Client: The target is an HTH cro/C1-type domain-containing protein from an unclassified Sphingomonas.

Target sequence: MAYVLAMHPDNRLRELRKAAGLNQSQLAQRTGVSQPFISQVENQAASTLDIARMRIFAREFGCSPADLLANSDNPHRLSAEEQSLVDLFRSANSVQQAMALRVLAPLDGEKETREAA

Starting nanobody, numbered sequentially along the chain: QVQLVESGGGLVQAGGSLRLSCAASGIPFSISILAWYRQDPGKQRALVARINSDGTTVYDDSVKGRFTISRDNAKNTVHLQMNSLKPEDTAVYYCNARRRNSPVAYWGQGTQVTVSS

Computed backbone of the complex, before any changes:
Amino acid sequence: MAYVLAMHPDNRLRELRKAAGLNQSQLAQRTGVSQPFISQVENQAASTLDIARMRIFAREFGCSPADLLANSDNPHRLSAEEQSLVDLFRSANSVQQAMALRVLAPLDGEKETREAA
Amino acid sequence: QVQLVESGGGLVQAGGSLRLSCAASGIPFSISILAWYRQDPGKQRALVARINSDGTTVYDDSVKGRFTISRDNAKNTVHLQMNSLKPEDTAVYYCNARRRNSPVAYWGQGTQVTVSS
């Protein structure tokens, strides 16, 4: 019997797992998610990564569930520097936040541009 | 420049305790992800414990209930409290730091932990 393999959405599970220093069996043992499921998701084969699993893996990796989305599905993903800026801003008090915005305001009367979108 | 300096390793009898410390400089510590890894002879480094910037933690199953990772953002230090030590815990322990969304990780020089029976 022949059938067409289902095309499943790309994702970053393999990338993030390797960055965490784990093989598939180790990730399965740590999360309770089966190793065949992990393999199928990483190979974009018979399984699709659901939100519940995204939460489990994100907790394990110390990241956001959204970080498991492929870059094409998350075009506004922040760089490491951008993420650090946001994290520092969110932990700052309102005075520091206002100062940070002032520092980043357009210089010398220049109009604001769309390059930061 | 980034420096991670481990201390607190040494020789201890089985059942004893050690507290490892890692002093960090040159990184934005409060938003960094901190971890302890171990390396057995001839093996790759393996995660022992991680503490995220929000204080959430992840532990290897072999150390749950015996080891506690903690961070002190005021002193830029991360600690590993190692209780009920076993000869199997003998390894070189490494401090590790990285920022969210960064491919770059920083490592300390390592500190030897030896547990005698």

Consultant: Every structure and binding effect here is a computed prediction, and none is a measurement.

Client: Does tyrosine in place of Val58, in the binder's CDR2, weaken or strengthen its grip?

Consultant: It weakens the predicted grip. Neither version settles reliably on the target, so no contact explains the loss. The starting design remains the incumbent, our best so far.

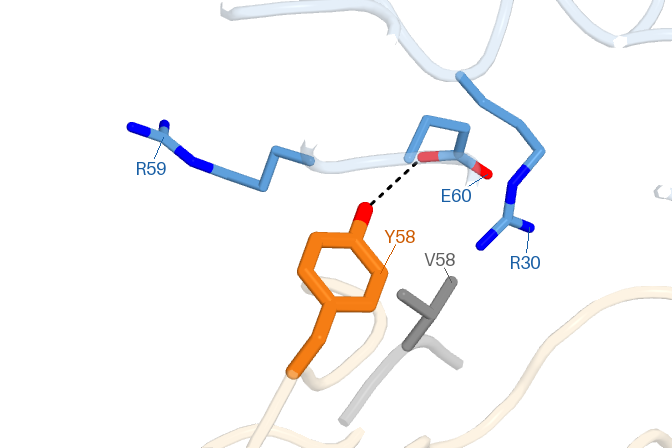
Tyrosine in place of Val58 with target Arg30, Arg59 and Glu60, the old side chain gray, the new orange and the target's residues blue. In every panel, a dashed line is a polar contact in that particular model; only those that persist from model to model count as bonds in the text.

Client: What consequence does arginine in place of Asn101, in CDR3, have?

Consultant: Predicted binding becomes weaker. The loop gains a long, positive side chain, but the binder's placement stays uncertain, leaving the cause unknown.

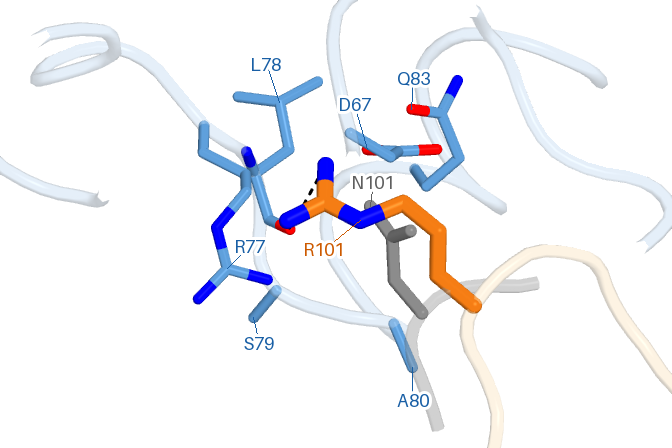
Arginine in place of Asn101, with target Asp67 and Arg77 through Ala80.

Client: With serine in place of Ile33 in CDR1 and tyrosine in place of Arg99 in CDR3, does it hold on as well?

Consultant: No, it is predicted to hold on less well. A hydrophobic side chain and a positive charge go together, and without a dependable pose I can blame neither.

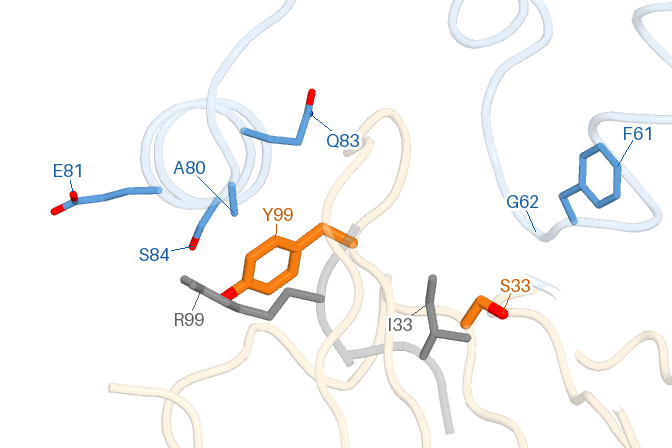
Serine in place of Ile33 and tyrosine in place of Arg99, with target Phe61, Gly62, Ala80 and Gln83.

Client: In which direction does threonine in place of Asn101 push binding?

Consultant: Downward, in the prediction. Threonine is small, polar and branched near the backbone, but there is still no trustworthy complex to interpret.

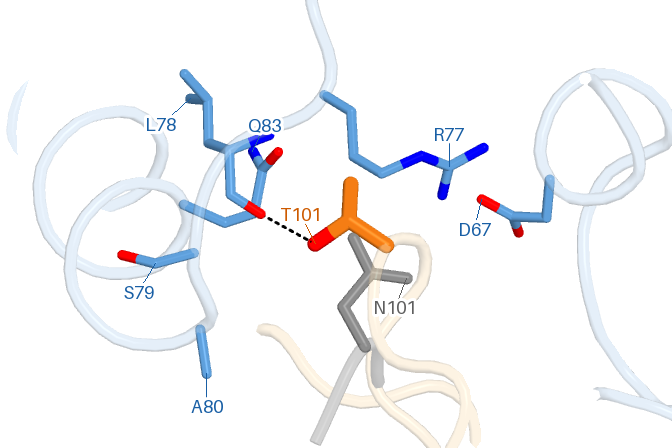
Threonine in place of Asn101, with target Asp67, Leu78 and Gln83.

Client: Does tryptophan in place of Val58 improve binding?

Consultant: No, it makes predicted binding worse. Both aromatics fare worse than valine here, though the unresolved poses cannot say why.

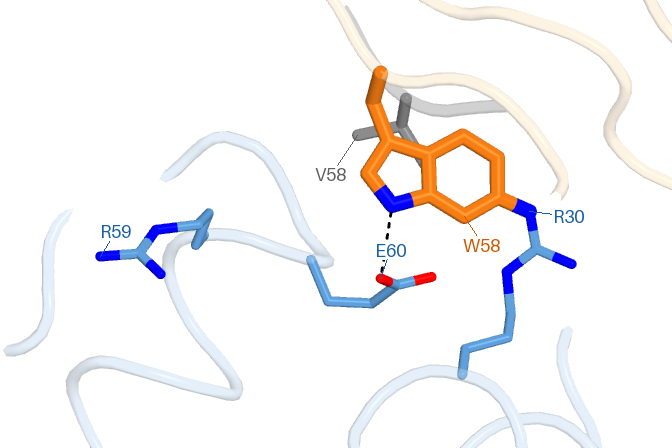
Tryptophan in place of Val58, with target Arg30, Arg59 and Glu60.

Client: Do lysine in place of Ser30 in CDR1 and glycine in place of Pro103 in CDR3 loosen or tighten the grip?

Consultant: Neither; the modelled grip is essentially unchanged. Added charge and a freer backbone yield no convincing pose, and the starting design stays the incumbent.

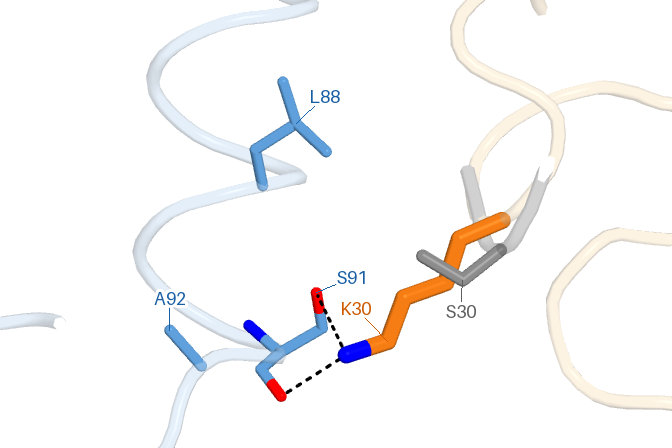
Lysine in place of Ser30, with target Leu88, Ser91 and Ala92.

Client: What follows from arginine in place of Ser30 with serine in place of Asn101?

Consultant: Predicted binding becomes stronger, and a credible pose appears. The binder's Arg30 hydrogen-bonds to the backbone of target Leu88 and to Ser91, which it also lies against. Binder Ser101 rests on target Asp67, while its backbone hydrogen-bonds to target Arg12.

Arginine's reach and hydrogen-bond donors may suit the first spot, and serine's small size the second, but I cannot divide the credit. This design becomes the incumbent.

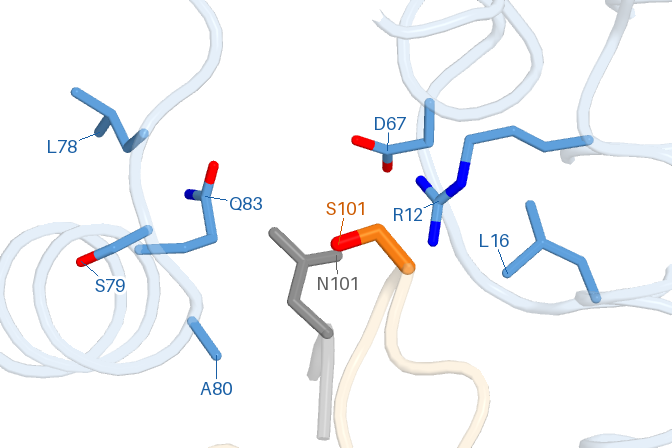
Serine in place of Asn101, with target Arg12, Leu16, Asp67 and Gln83.

Client: Does the design with tryptophan in place of Arg98, in CDR3, still hold on as well?

Consultant: No, far less well by prediction, and the pose becomes unreliable. Arg98 lies against target Ala19 and Ala20 and hydrogen-bonds to the backbone of target Phe61. A rigid ring probably cannot imitate that flexible stem and polar tip.

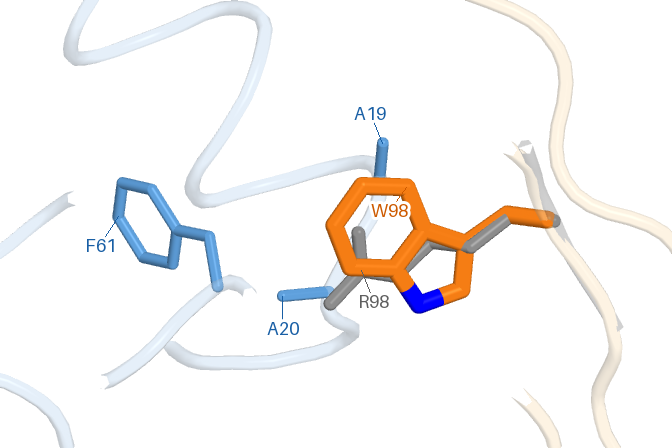
Tryptophan in place of Arg98, overlaid on the incumbent's pose, with target Ala19, Ala20 and Phe61.

Client: Which way do histidine in place of Asn96 and glycine in place of Ser101, both in CDR3, push binding?

Consultant: Sharply upward, as modelled. Asn96 makes no consistent contact, whereas His96 hydrogen-bonds to the backbone of target Ala19 and rests against Ala20. Gly101 gives up serine's contact with target Asp67 but keeps the backbone bond to Arg12.

Elsewhere, binder Ile31 trades target Leu88 for Gln83, and binder Arg98 gains contact with target Phe61. There are costs: binder Arg30 loses its bond to target Leu88, binder Tyr37 stops packing against target Ala20, and binder Arg50 nears the like charge of the target's Arg30.

Histidine's ring may supply an anchor while glycine lets the loop settle, though neither is isolated. Both carry forward in the new incumbent.

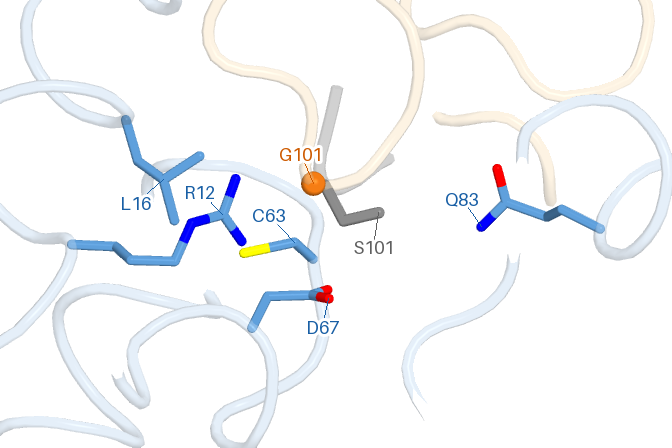
Glycine in place of Ser101, with target Arg12, Leu16, Cys63 and Asp67.

Client: Does aspartate in place of Arg98 improve binding?

Consultant: No, predicted binding is far worse, with no reliable pose. Arg98 now spans target Ala19, Ala20 and Phe61. Aspartate is short and cannot donate the hydrogen bond to Phe61's backbone. With the tryptophan result, this suggests the site needs a long, slender donor.

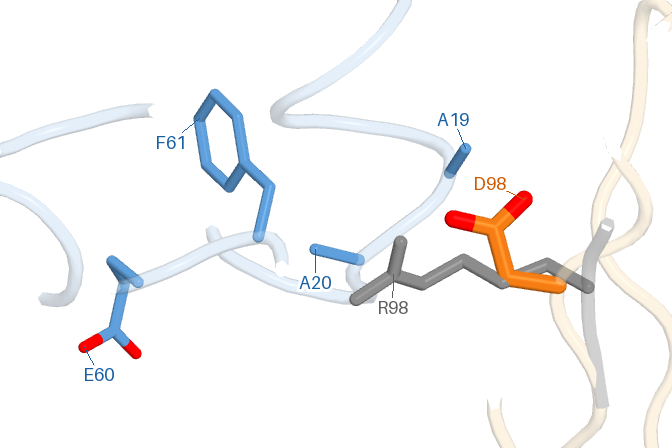
Aspartate in place of Arg98, overlaid on the incumbent's pose, with target Ala19, Ala20, Glu60 and Phe61.

Client: Do aspartate in place of Arg50 in CDR2 and histidine in place of Arg99 weaken or strengthen the grip?

Consultant: They greatly weaken the predicted grip, leaving the placement uncertain. Arg50 sits near the target's Arg30, so an acid might seem attractive, but it also hydrogen-bonds to the backbones of target Arg59 and Glu60. Aspartate cannot replace those bonds and may be repelled by Glu60. Binder Arg99 lies against target Ala80, so either substitution could be responsible.

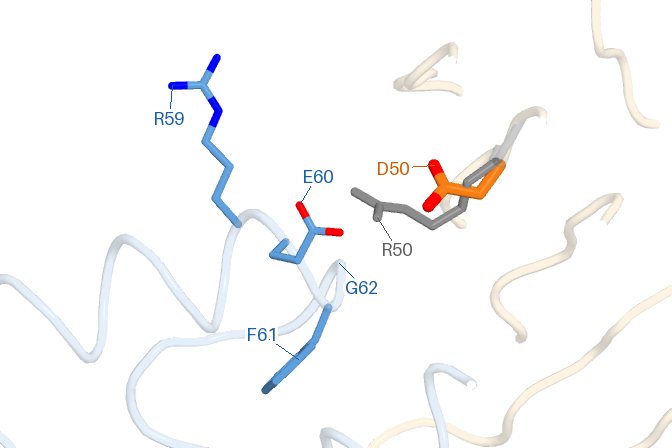
Aspartate in place of Arg50, overlaid on the incumbent's pose, with target Arg59 through Gly62.

Client: What consequence do phenylalanine in place of Ile33 and lysine in place of Gly101 have?

Consultant: Computed binding becomes much weaker, and no dependable pose remains. In the incumbent, Ile33 sits against target Gly62, and Gly101's backbone bonds to target Arg12. Extra bulk could crowd either spot, and lysine may bring positive charge near Arg12.

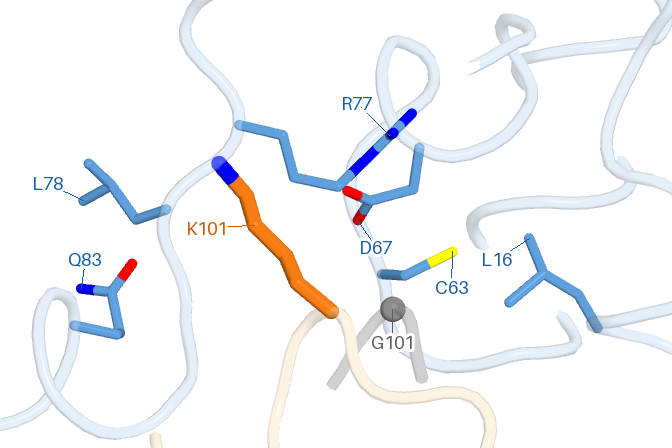
Lysine in place of Gly101, with target Leu16, Cys63, Asp67 and Arg77.

Client: With lysine in place of His96, does the binder hold on as well?

Consultant: No, it is expected to hold on far less well, and its pose is in doubt. Lysine can donate hydrogen bonds, but probably cannot match the compact ring that both bonds to target Ala19's backbone and covers Ala20. This lone substitution shows that the position matters.

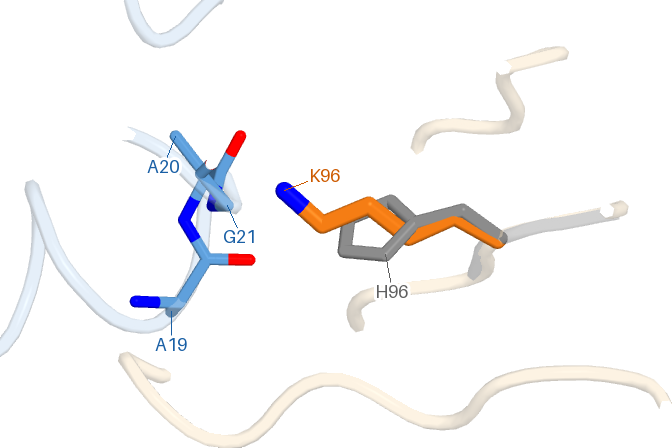
Lysine in place of His96, overlaid on the incumbent's pose, with target Ala19, Ala20 and Gly21.

Client: Where do threonine in place of Arg100 in CDR3 and lysine in place of Gly101 push binding?

Consultant: Steeply downward in the prediction, with no clear pose. Arg100 lies against target Gln83 and forms a salt bridge with Asp87, which threonine cannot make. However, Lys101 features in an earlier large loss too and may disturb the backbone bond to target Arg12, so the blame stays unassigned.

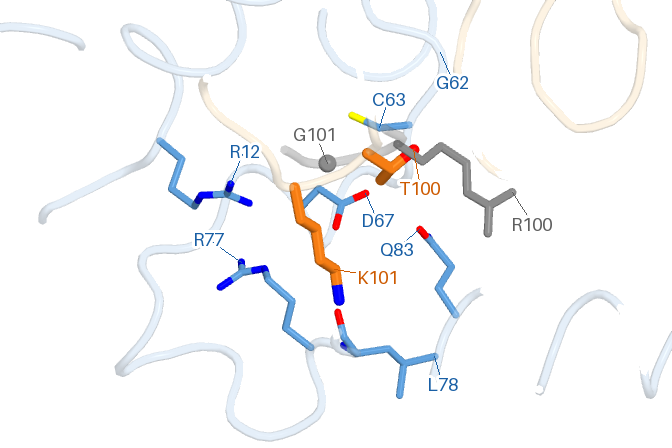
Threonine in place of Arg100 and lysine in place of Gly101, overlaid on the incumbent's pose, with target Arg12, Asp67 and Gln83.

Client: Does glycine in place of Pro103, on its own, improve binding?

Consultant: Yes, predicted binding improves, making this the incumbent. Proline rests against target Glu15, whereas glycine only brushes target Arg12, Glu15, Leu16 and Ala19. Meanwhile, binder Arg100 gains a backbone hydrogen bond to target Gln83.

I infer that removing proline's constraint lets CDR3 seat better. The same substitution brings no gain alongside Lys30 in the starting design, so its benefit may need an established interface.

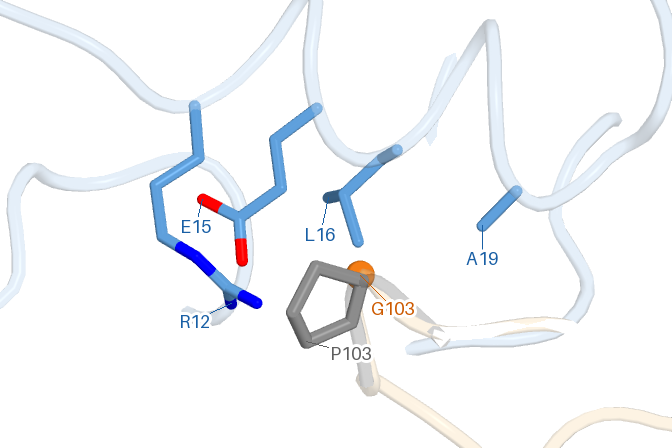
Glycine in place of Pro103, with target Arg12, Glu15, Leu16 and Ala19.

Client: Do asparagine in place of His96 and serine in place of Gly101 loosen or tighten the grip?

Consultant: They loosen the modelled grip greatly, and the pose is no longer convincing. This reverses the earlier paired gain, removing histidine's hold on target Ala19 and Ala20. Serine can bond to target Arg12 through its backbone in an earlier design, which makes histidine's loss the likelier cause, though unproven.

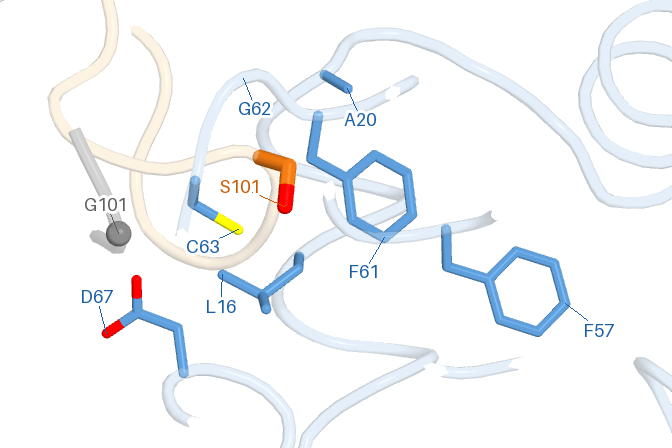
Serine in place of Gly101, overlaid on the incumbent's pose, with target Leu16, Phe61, Cys63 and Asp67.

Client: What consequence do valine in place of Ile31 in CDR1 and aspartate in place of Gly55 in CDR2 have?

Consultant: Essentially none for predicted binding, so the incumbent stays. Ile31 lies along target Ala80, Gln83, Ser84 and Asp87, and the shorter valine keeps all but Ala80. Binder Arg99 gains a hydrogen bond to target Leu78's backbone. Position 55 makes no lasting contact with either residue.

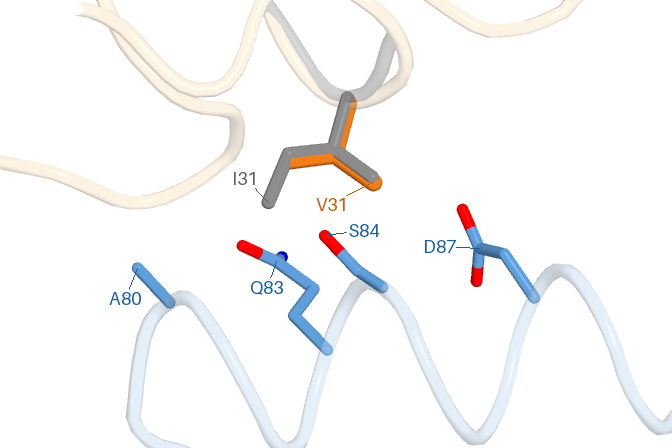
Valine in place of Ile31, with target Ala80, Gln83, Ser84 and Asp87.

Client: With only valine in place of Ile31, does it still hold on as well?

Consultant: Yes, about as well by prediction, without displacing the incumbent. Valine keeps target Gln83 and Ser84 but loses Ala80 and Asp87. Binder Arg99 again bonds to target Leu78's backbone, perhaps compensating. The similar outcome suggests Asp55 contributes little.

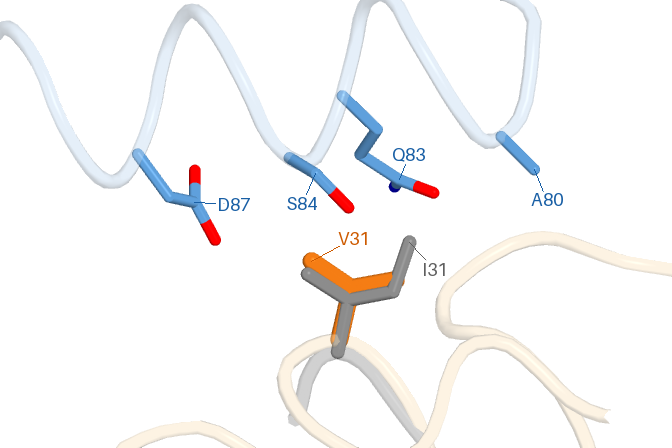
Valine alone in place of Ile31, with target Ala80, Gln83, Ser84 and Asp87.

Client: In which direction do isoleucine in place of Pro28, in CDR1, and valine in place of Ile31 push binding?

Consultant: Downward, as computed. Pro28 only grazes target Ser84, while Ile28 rests against target Leu88. Val31 shifts along the target helix to Ser84, Asp87 and Leu88.

In exchange, binder Arg30 loses target Leu88, binder Arg99 and Arg100 lose their hydrogen bonds to target Gln83, and Arg100 approaches the positive target Arg90. Binder Leu47 newly touches the target's Arg30. Since valine alone is neutral, Ile28 is the likely cause, perhaps by drawing the loops out of position.

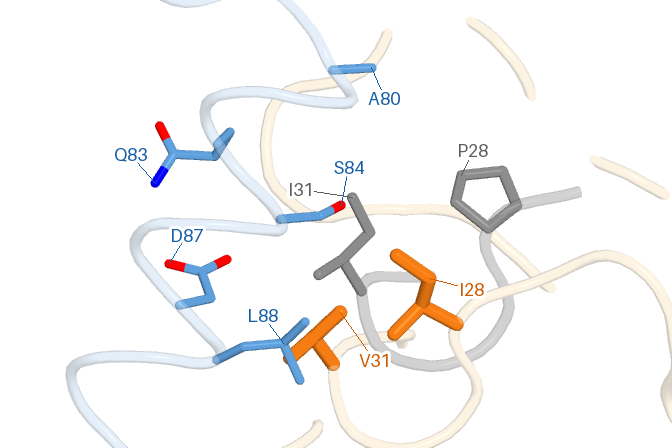
Isoleucine in place of Pro28 and valine in place of Ile31, with target Gln83, Ser84, Asp87 and Leu88.

Client: Which design is best overall?

Consultant: The incumbent, with arginine in place of Ser30, histidine in place of Asn96, and glycine in place of both Asn101 and Pro103. It is predicted to bind far better than the start, with moderate confidence in its interface.

Its sequence is: QVQLVESGGGLVQAGGSLRLSCAASGIPFRISILAWYRQDPGKQRALVARINSDGTTVYDDSVKGRFTISRDNAKNTVHLQMNSLKPEDTAVYYCHARRRGSGVAYWGQGTQVTVSS

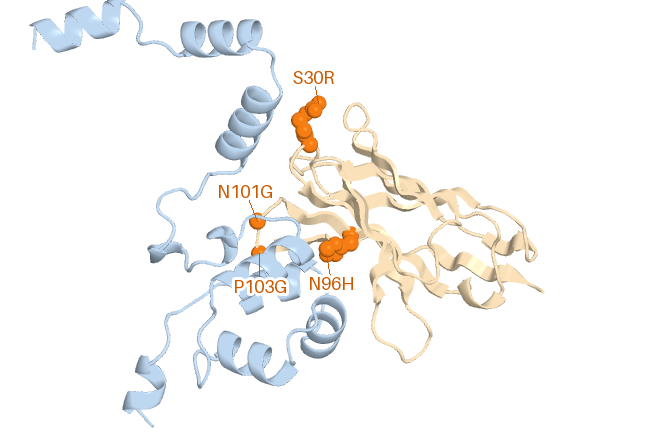
The whole final complex, target pale blue and binder pale orange, with side chains that differ from the start as orange spheres.

Client: What does this target want from a binder?

Consultant: The predictions favor hydrogen-bond donors that reach its backbone while lying against its helices. The clearest cases are the binder's compact His96 at target Ala19 and Ala20, and its long Arg98 across those alanines and Phe61.

They also favor positive side chains facing the target's acids, with binder Arg50 at Glu60 and Arg100 at Asp87, and binder Arg99 at target Ala80 and Gln83, though none is tested alone. Glycine suits binder positions 101 and 103, apparently letting CDR3 bond through its backbone to target Arg12 and Gln83.

In CDR1, isoleucine or valine at 31 fits against target Gln83 and Ser84, Arg30 rests on target Leu88, and Ile33 on target Gly62. From the framework, Tyr37, Gln44, Arg45 and Trp107 meet the target between Ala20 and Gln26.

The predictions argue against tryptophan or aspartate at binder position 98 and lysine at 96. More tentatively, they discourage long, positive side chains at 101, aspartate at 50, aromatics at 58, and isoleucine at 28, where a new hydrophobic contact comes with the loss of hydrogen bonds to target Gln83.